# Substitutions in a nanobody against the HsdM N-terminal domain

A phenylalanine presents its aromatic ring amid the acidic and amide side chains of a mostly helical site on our target, the N-terminal domain of bacterial HsdM. The binder is a nanobody. Nothing here rests on measurement: every structure and effect is predicted.

Target sequence: MSLNNIVKRLQDVMRNDAGINGDAQRIEQIVWILFLKIYDAKEQEWELENDEYHSILPNFLRWQNWAEDKKDGKAMTGDELLSFVNNELFPTLKNLPISADTPMNQRIIRAAFEDNNNYMKNGVLLRQVINIIDEIDFAHYQWATRLWRYL

Starting nanobody: QVQLQESGGGSVQAGGSLKLSCAASGRIGSIYSMGWFRQAPGQDREFVATILWNGNTNYADSVKGRFTISRDNAKNTGYLQMNSLKPEDTAVYYCAARIQDADDPNRWVYYWGQGTQVTVSS

Here is the predicted structure of the unmutated complex.
């Protein structure tokens, strides 16, 4: 699947959301969602490589636990998804504790979310955006690191 | 194991007030968030209000200024004070909460109550 095709599909969905008011907000929206997917994939690799590695995220914030649509009819959508993102996900990530002994991955997440916002106001459209981003198979694509550098 | 039980629903005339309660019971660590959703017949479930561990609140635009969410951490109970009720507020109101596992501090589970009916007549 081409990156240009994915970007166009994302733009087509987001143009219908009342909270997205231009290219900058669209890009910011894609970046935080993509970041969380990539980060969870990296944590899964670390867990496979080291039995003593423990995630720095509470379980409910892991992409695999809230963002994936497992095709069982239970994926969060609509107002439930908006409430999760606005009232649980962002407040937790923006307030991750930072001290002298805080691991680097926790510092990176805290920094990534300090100035990010969820601009989308429609939870059904947000579910569609998450699903499009979830189609990306980063385990098999070298271009995922180039996408990260652009965003 | 963990259960959320709503109470305080009922019927009132437009302009009236009700106070809903949501009590969490079972093996509970901490409650991260408590909130309320509502569902009218033939409608999707709609966000109403939430209160976080730090006291921060958020409300749907349709209820701002009329509803107040609060929580009593000692009782593991949340409250929704509903004032100036309108017929449009008629729905089943569901409590929901993100609750820490009693044995694993990194494990949080989202629970739903069974719902309580609120009916507001003209």
């Amino acid at each position: 699947m081409s990156l240009n095709n994915i970007v166009k599909r994302l733009q087509d969905v987001m143009r219908n959301d009342a909270g997205i008011n231009g290219d900058a907000q669209r890009i910011e929206q894609i970046v935080w969602i993509l970041f969380l997917k990539i980060y969870d994939a990296k944590e899964q690799e670390w867990e496979l490589e080291n039995d003593e590695y423990h995630s720095i995220l509470p379980n409910f914030l892991r992409w695999q636990n809230w963002a994936e649509d497992k095709k069982d009819g239970k994926a969060m959508t609509g107002d439930e998804l908006l409430s999760f993102v606005n009232n649980e996900l962002f407040p937790t990530l923006k307030n991750l504790p930072i001290s002298a002994d805080t691991p680097m991955n926790q510092r990176i997440i805290r920094a990534a979310f300090e100035d990010n916002n969820n601009y989308m106001k429609n939870g059904v459209l947000l579910r569609q955006v998450i699903n499009i981003i979830d189609e990306i198979d980063f385990a098999h694509y070298q271009w995922a690191t180039r996408l990260w550098r652009y965003l | 194991q963990v259960q959320l039980q709503e109470s305080g629903g009922g019927s009132v005339q437009a302009g009236g007030s009700l106070k809903l309660s949501c009590a969490a019971s079972g093996r509970i660590g901490s409650i991260y968030s408590m909130g309320w959703f509502r569902q009218a017949p033939g409608q999707d479930r709609e966000f109403v209000a939430t209160i976080l561990w730090n006291g921060n609140t958020n409300y749907a635009d349709s209820v701002k200024g009329r509803f107040t969410i609060s929580r009593d951490n000692a009782k593991n109970t949340g409250y929704l004070q509903m004032n100036s009720l309108k017929p449009e507020d008629t729905a089943v109101y569901y409590c929901a909460a993100r609750i820490q596992d009693a044995d694993d501090p990194n494990r949080w589970v989202y629970y739903w109550g069974q719902g309580t009916q609120v009916t507001v007549s003209s």

Numbering runs sequentially along each chain and follows no antibody scheme. The phenylalanine is target Phe60, initially contacted by the nanobody's Tyr32, Arg98 and Trp108. Nearby, target Glu88 forms a salt bridge with binder Arg98 and a hydrogen bond with binder Ser33. The nanobody's second binding loop, CDR2, covers target Asn87 and Pro91, while its framework meets target Asp79, Glu80 and Ser83.

Each candidate carries substitutions in the best nanobody so far, the incumbent, and is compared with it.

## Tyr32→Ala/Leu52→Phe

The predicted effect of Tyr32→Ala/Leu52→Phe on binding is a reduction. In CDR1, alanine still touches target Phe60 but gives up the tyrosine's contact with Glu88 and hydrogen bond to Thr92. In CDR2, phenylalanine lies against target Asn87 and Glu88, whereas leucine meets Pro91. The nanobody shifts, and neither substitution can be blamed alone. The starting design remains the incumbent.

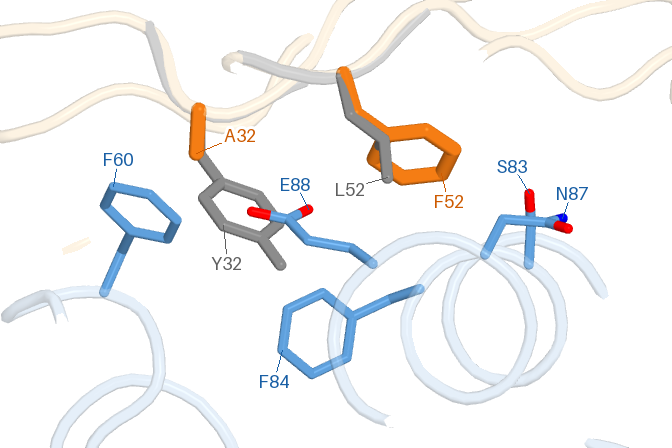
Tyr32→Ala/Leu52→Phe, with old side chains in gray, new ones in orange and target residues, including Phe60, Asn87 and Glu88, in blue. Each close-up shows one of several predicted models, with close polar atoms joined by dashes; the text counts only contacts that most of the models share.

## Arg107→Tyr/Trp108→Phe

For Arg107→Tyr/Trp108→Phe, both in CDR3, the computed verdict is detrimental. Tyrosine reaches target Lys74, whereas arginine only grazes Asn59. Phenylalanine contacts target Phe60 and Asn65 but lacks the tryptophan's backbone hydrogen bond to Asn59. As the nanobody moves, its Phe47 loses contacts with target Asp79 and Ser83, so local gains may be paid for elsewhere.

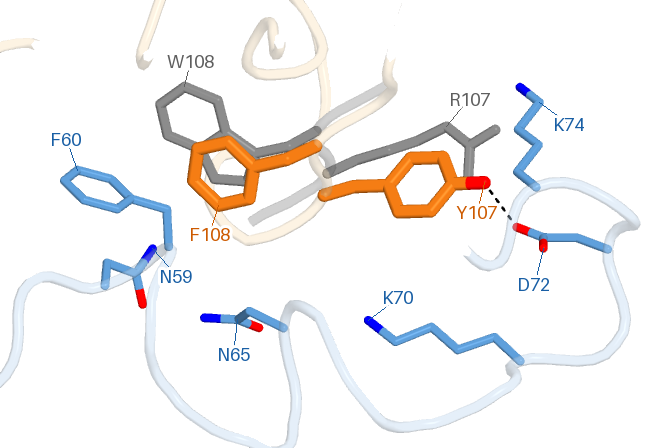
Arg107→Tyr/Trp108→Phe beside target Asn59, Phe60, Asn65 and Lys74.

## Tyr110→Arg

Under Tyr110→Arg, interaction with the target is predicted to be strongly disfavoured. The CDR3 tyrosine hardly reaches target Glu88, while arginine forms a salt bridge with it. However, binder Arg98 stops packing against that glutamate, and the framework loses a hydrogen bond to target Asp79 and a contact with Glu80. A second arginine may disturb an arrangement already built around the first.

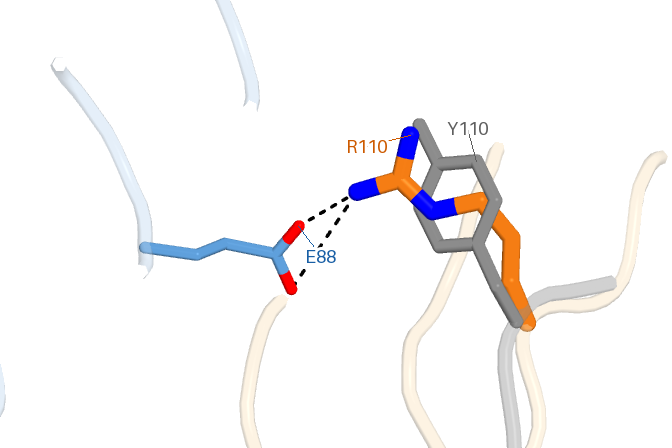
Tyr110→Arg with target Glu88.

## Leu52→Thr

One would expect the Leu52→Thr candidate to bind more weakly than the incumbent. The shorter, more polar threonine rests on target Asn87 instead of Pro91. Binder Trp53 takes over the proline contact, while binder Tyr32 parts from target Glu88. The exchange apparently fails to replace what leucine's nonpolar side chain supplies.

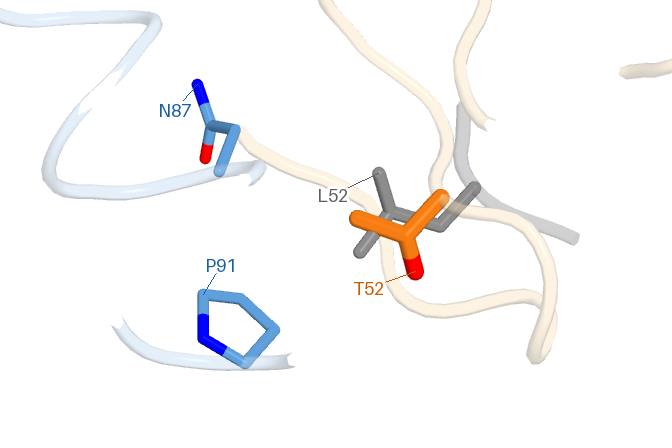
Leu52→Thr near target Asn87 and Pro91.

## Trp108→Tyr

Judged against the incumbent, the modelled effect of Trp108→Tyr on binding is a reduction. The smaller ring still meets target Phe60, but the backbone hydrogen bond to Asn59 goes. The nanobody settles differently, with its Phe47 leaving target Asp79 and Ser83 and its Leu52 trading target Pro91 for Glu88. Even a swap between aromatic residues can rearrange distant parts of an interface.

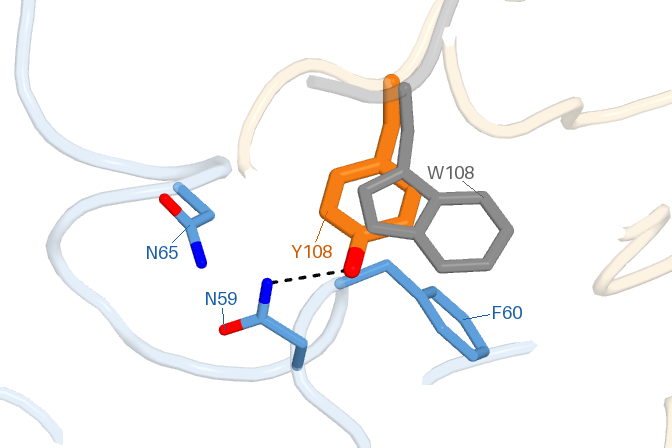
Trp108→Tyr alongside target Asn59, Phe60 and Asn65.

## Leu52→Tyr

The computed verdict on Leu52→Tyr is strongly detrimental. The candidate cannot be placed reliably on the target, so there are no new contacts to read. A long, rigid ring with a hydroxyl may fit poorly where leucine meets target Pro91.

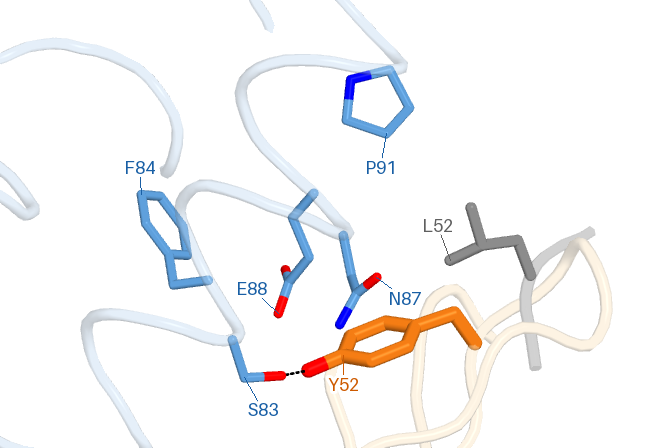
Leu52→Tyr with target Asn87, Glu88 and Pro91.

## Arg107→His/Trp108→Ser

Under Arg107→His/Trp108→Ser, predicted binding is essentially unaffected. Histidine meets target Lys74 in place of arginine's glancing contact with Asn59. Serine makes no lasting contact, giving up the tryptophan's hold on target Asn59 and Phe60. The nanobody repositions, and new contacts from its Ser33 and Leu52 to target Glu88, and from its Trp53 to target Pro58, may offset the losses. A ring at binder position 108 thus seems dispensable in this pairing. The incumbent stays.

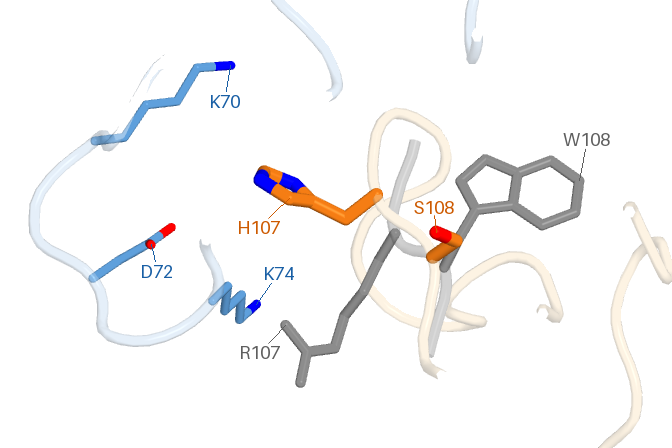
Arg107→His/Trp108→Ser near target Lys70, Asp72 and Lys74.

## Ser33→Glu/Tyr110→Arg

One would expect the Ser33→Glu/Tyr110→Arg candidate to bind far more weakly than the incumbent. No dependable arrangement of the complex emerges. Serine hydrogen-bonds to target Glu88, so a glutamate in its place could bring two negative charges together. But Tyr110→Arg is already very damaging alone, and the glutamate's share is unknown.

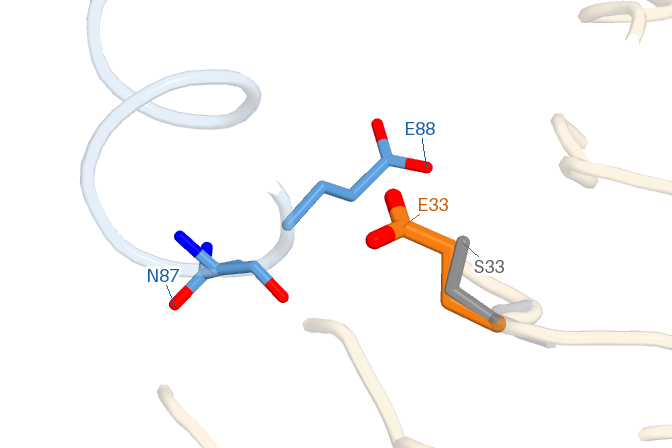
Ser33→Glu overlaid on the incumbent's pose, with target Asn87 and Glu88.

## Leu52→Tyr/Asn106→Trp

The predicted effect of Leu52→Tyr/Asn106→Trp on binding is a large reduction. In the incumbent, Leu52 touches target Pro91 and Asn106 pairs its backbone with that of target Asn59. The candidate's placement is too uncertain to follow either contact. Since Leu52→Tyr alone fares similarly, we learn little about the tryptophan.

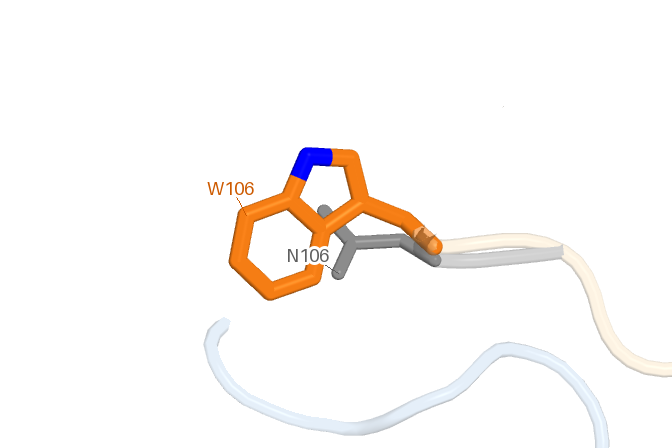
Asn106→Trp overlaid on the incumbent's pose, with no target residue near enough to appear.

## Arg98→Thr

For Arg98→Thr, the modelled verdict is strongly detrimental. This CDR3 arginine lies against target Phe60 and forms a salt bridge with Glu88. Threonine, short and uncharged, only brushes the glutamate. The nanobody shifts and its Arg107 gains a salt bridge with target Asp72, which does not rescue it. Position 98 probably needs both reach and positive charge.

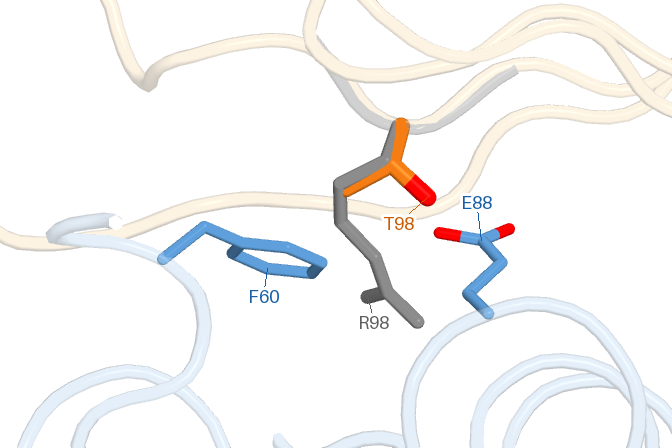
Arg98→Thr beside target Phe60 and Glu88.

## Leu52→Ala

Under Leu52→Ala, the computed interaction is heavily disfavoured. Alanine leaves target Pro91 and scarcely reaches Asn87. Hydrogen bonds from binder Asn58 to target Asn87 and from binder Phe47 to target Asp79 also vanish. With alanine, threonine and tyrosine each losing on their own, position 52 appears to suit a medium-sized nonpolar side chain.

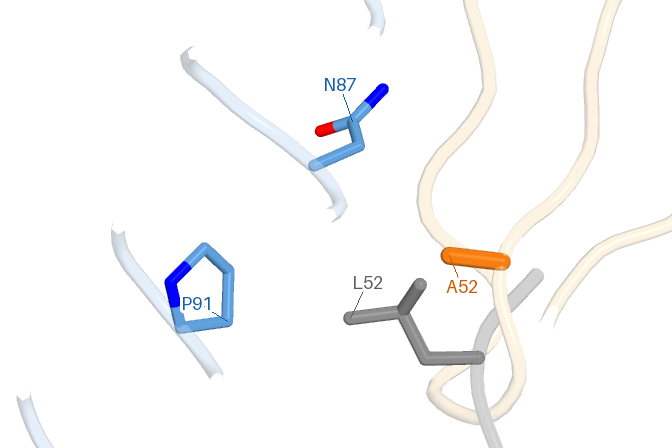
Leu52→Ala near target Asn87 and Pro91.

## Ser33→Thr/Asn56→Ile

One would expect the Ser33→Thr/Asn56→Ile candidate to bind more tightly than the incumbent. Threonine keeps serine's hydrogen bond to target Glu88 and, being a methyl group larger, also presses against it. In CDR2, isoleucine reaches target Asn95, whereas asparagine has no consistent partner. Both add contact surface, and the nanobody also moves, so the credit cannot be divided. This candidate becomes the incumbent.

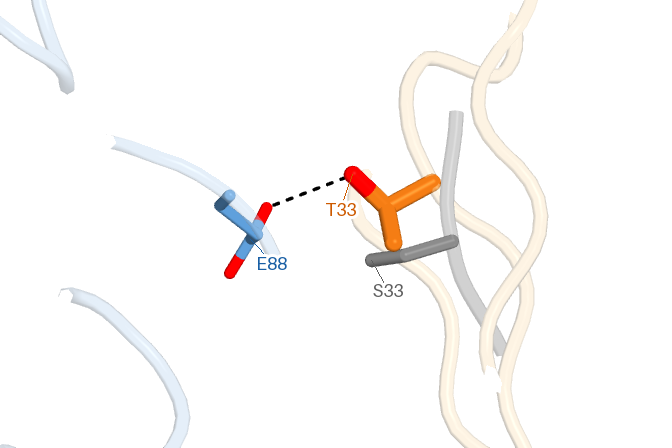
Ser33→Thr with target Glu88.

## Tyr32→Lys/Arg98→Phe

Judged against the new incumbent, the effect of Tyr32→Lys/Arg98→Phe is a large reduction in predicted binding. The complex has no trustworthy geometry. In the incumbent, Tyr32 covers target Pro58 and Phe60 and hydrogen-bonds to Thr92, while binder Arg98 pairs with target Glu88. Phenylalanine cannot make that salt bridge, which fits the result of Arg98→Thr, although the lysine may also contribute.

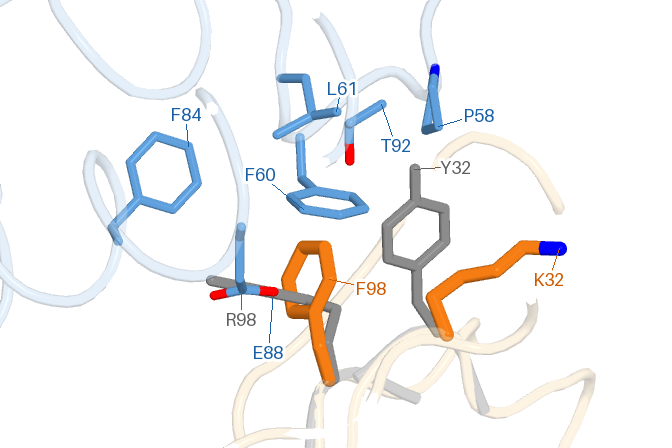
Tyr32→Lys/Arg98→Phe overlaid on the incumbent's pose, with target Pro58, Phe60, Glu88 and Thr92.

## Tyr32→Phe/Ile56→Val

The predicted verdict on Tyr32→Phe/Ile56→Val is detrimental. Phenylalanine touches target Pro58, Phe60 and Thr92, but has no hydroxyl to maintain the hydrogen bond to Thr92. Valine still meets target Asn95, with one carbon fewer than isoleucine. Binder Phe37 also loses touch with target Ser83. Either trimmed side chain could account for the decline, and neither is kept.

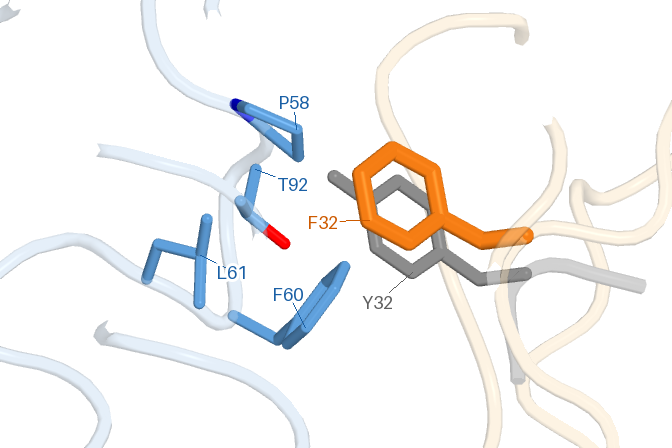
Tyr32→Phe among target Pro58, Phe60, Leu61 and Thr92.

## Tyr32→Thr

Under Tyr32→Thr, interaction with the target is predicted to be favoured. Threonine retains only the contact with target Phe60, giving up Pro58 and Thr92. As the nanobody shifts, however, its Trp53 settles on target Pro58 and Phe60, and its Asp44 moves away from the like charge of target Asp79. These indirect changes may explain the gain, despite lost CDR2 contacts with target Pro91 and Asn95. Thr32 joins Thr33 and Ile56 in the incumbent.

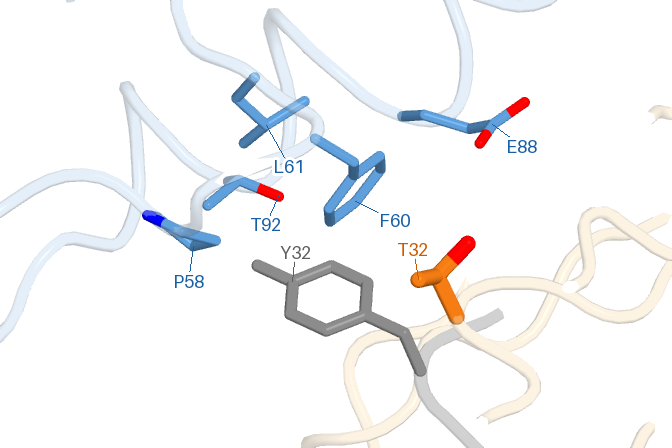
Tyr32→Thr with target Pro58, Phe60, Glu88 and Thr92.

## Thr33→Gln/Thr50→Asn

One would expect the Thr33→Gln/Thr50→Asn candidate to bind more tightly than the incumbent. Glutamine lies against target Glu88 without threonine's hydrogen bond, but binder Thr32 now supplies one. At position 50, threonine merely touches target Asn87, whereas asparagine hydrogen-bonds to its backbone. Binder Asn58 switches its own hydrogen bond to that backbone, and binder Trp53 adds a contact with target Thr92. Together these gains seem to outweigh what binder Arg98 loses: its packing against target Phe60 and a salt bridge with Glu80. Both substitutions are carried forward, their separate effects unknown.

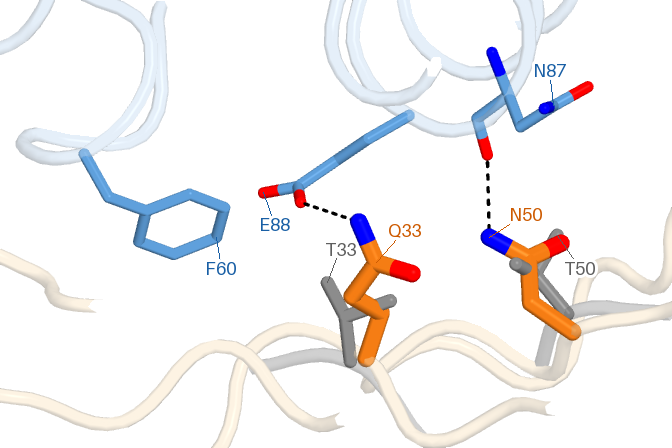
Thr33→Gln/Thr50→Asn beside target Phe60, Asn87 and Glu88.

## Thr32→His/Trp53→Met

The computed effect of Thr32→His/Trp53→Met on binding is a large reduction. The candidate finds no convincing position on the target. In the incumbent, Thr32 touches target Phe60 and hydrogen-bonds to Glu88, while binder Trp53 spans target Pro58, Phe60 and Thr92. Histidine may fit the threonine's place poorly, and flexible methionine lacks tryptophan's broad face, but neither is tried alone. The incumbent stands.

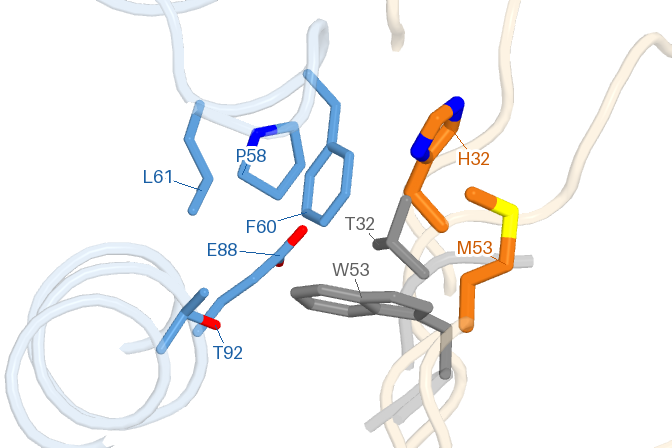
Thr32→His/Trp53→Met with target Pro58, Phe60, Glu88 and Thr92.

## The final design

The best design overall is Tyr32→Thr/Ser33→Gln/Thr50→Asn/Asn56→Ile. It is predicted to bind far better than the starting nanobody, and its interface is modelled with confidence.

Final sequence: QVQLQESGGGSVQAGGSLKLSCAASGRIGSITQMGWFRQAPGQDREFVANILWNGITNYADSVKGRFTISRDNAKNTGYLQMNSLKPEDTAVYYCAARIQDADDPNRWVYYWGQGTQVTVSS

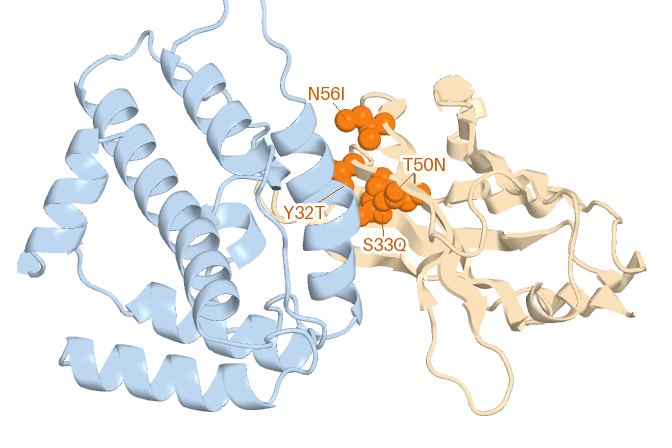
The whole final complex, with the target in pale blue, the nanobody in pale orange and the side chains that differ from the start as orange spheres.

## What this target wants from a binder

The predictions favour a binder organized around target Phe60 and Glu88. Binder position 98 is best left as arginine, which in the final design forms a salt bridge with target Glu88 and a hydrogen bond to the backbone of Phe60. Threonine at binder position 32 engages both of these target residues, and a broad aromatic side chain at 53 covers target Pro58, Phe60 and Thr92.

Along the helix bearing target Asn87, the models favour neutral polar side chains beside aliphatic ones. Binder Gln33 rests on target Glu88, and the binder's asparagines at 50 and 58 hydrogen-bond to the backbone of target Asn87. Leucine is the best residue tried at 52, and isoleucine at 56 reaches target Pro91 and Asn95. The support for positions 33, 50 and 56 comes only from paired substitutions. Aromatic binder residues at 37, 47, 108, 110 and 112 complete the interface.

The predictions argue against removing Arg98, adding a second arginine at 110, shrinking Leu52 or giving it a ring, and swapping Trp108 for a smaller aromatic residue. An acidic side chain facing target Glu88 is chemically suspect, though never tried alone. They also favour judging each substitution across the whole interface, since a new salt bridge can accompany a loss and a smaller side chain can bring a gain.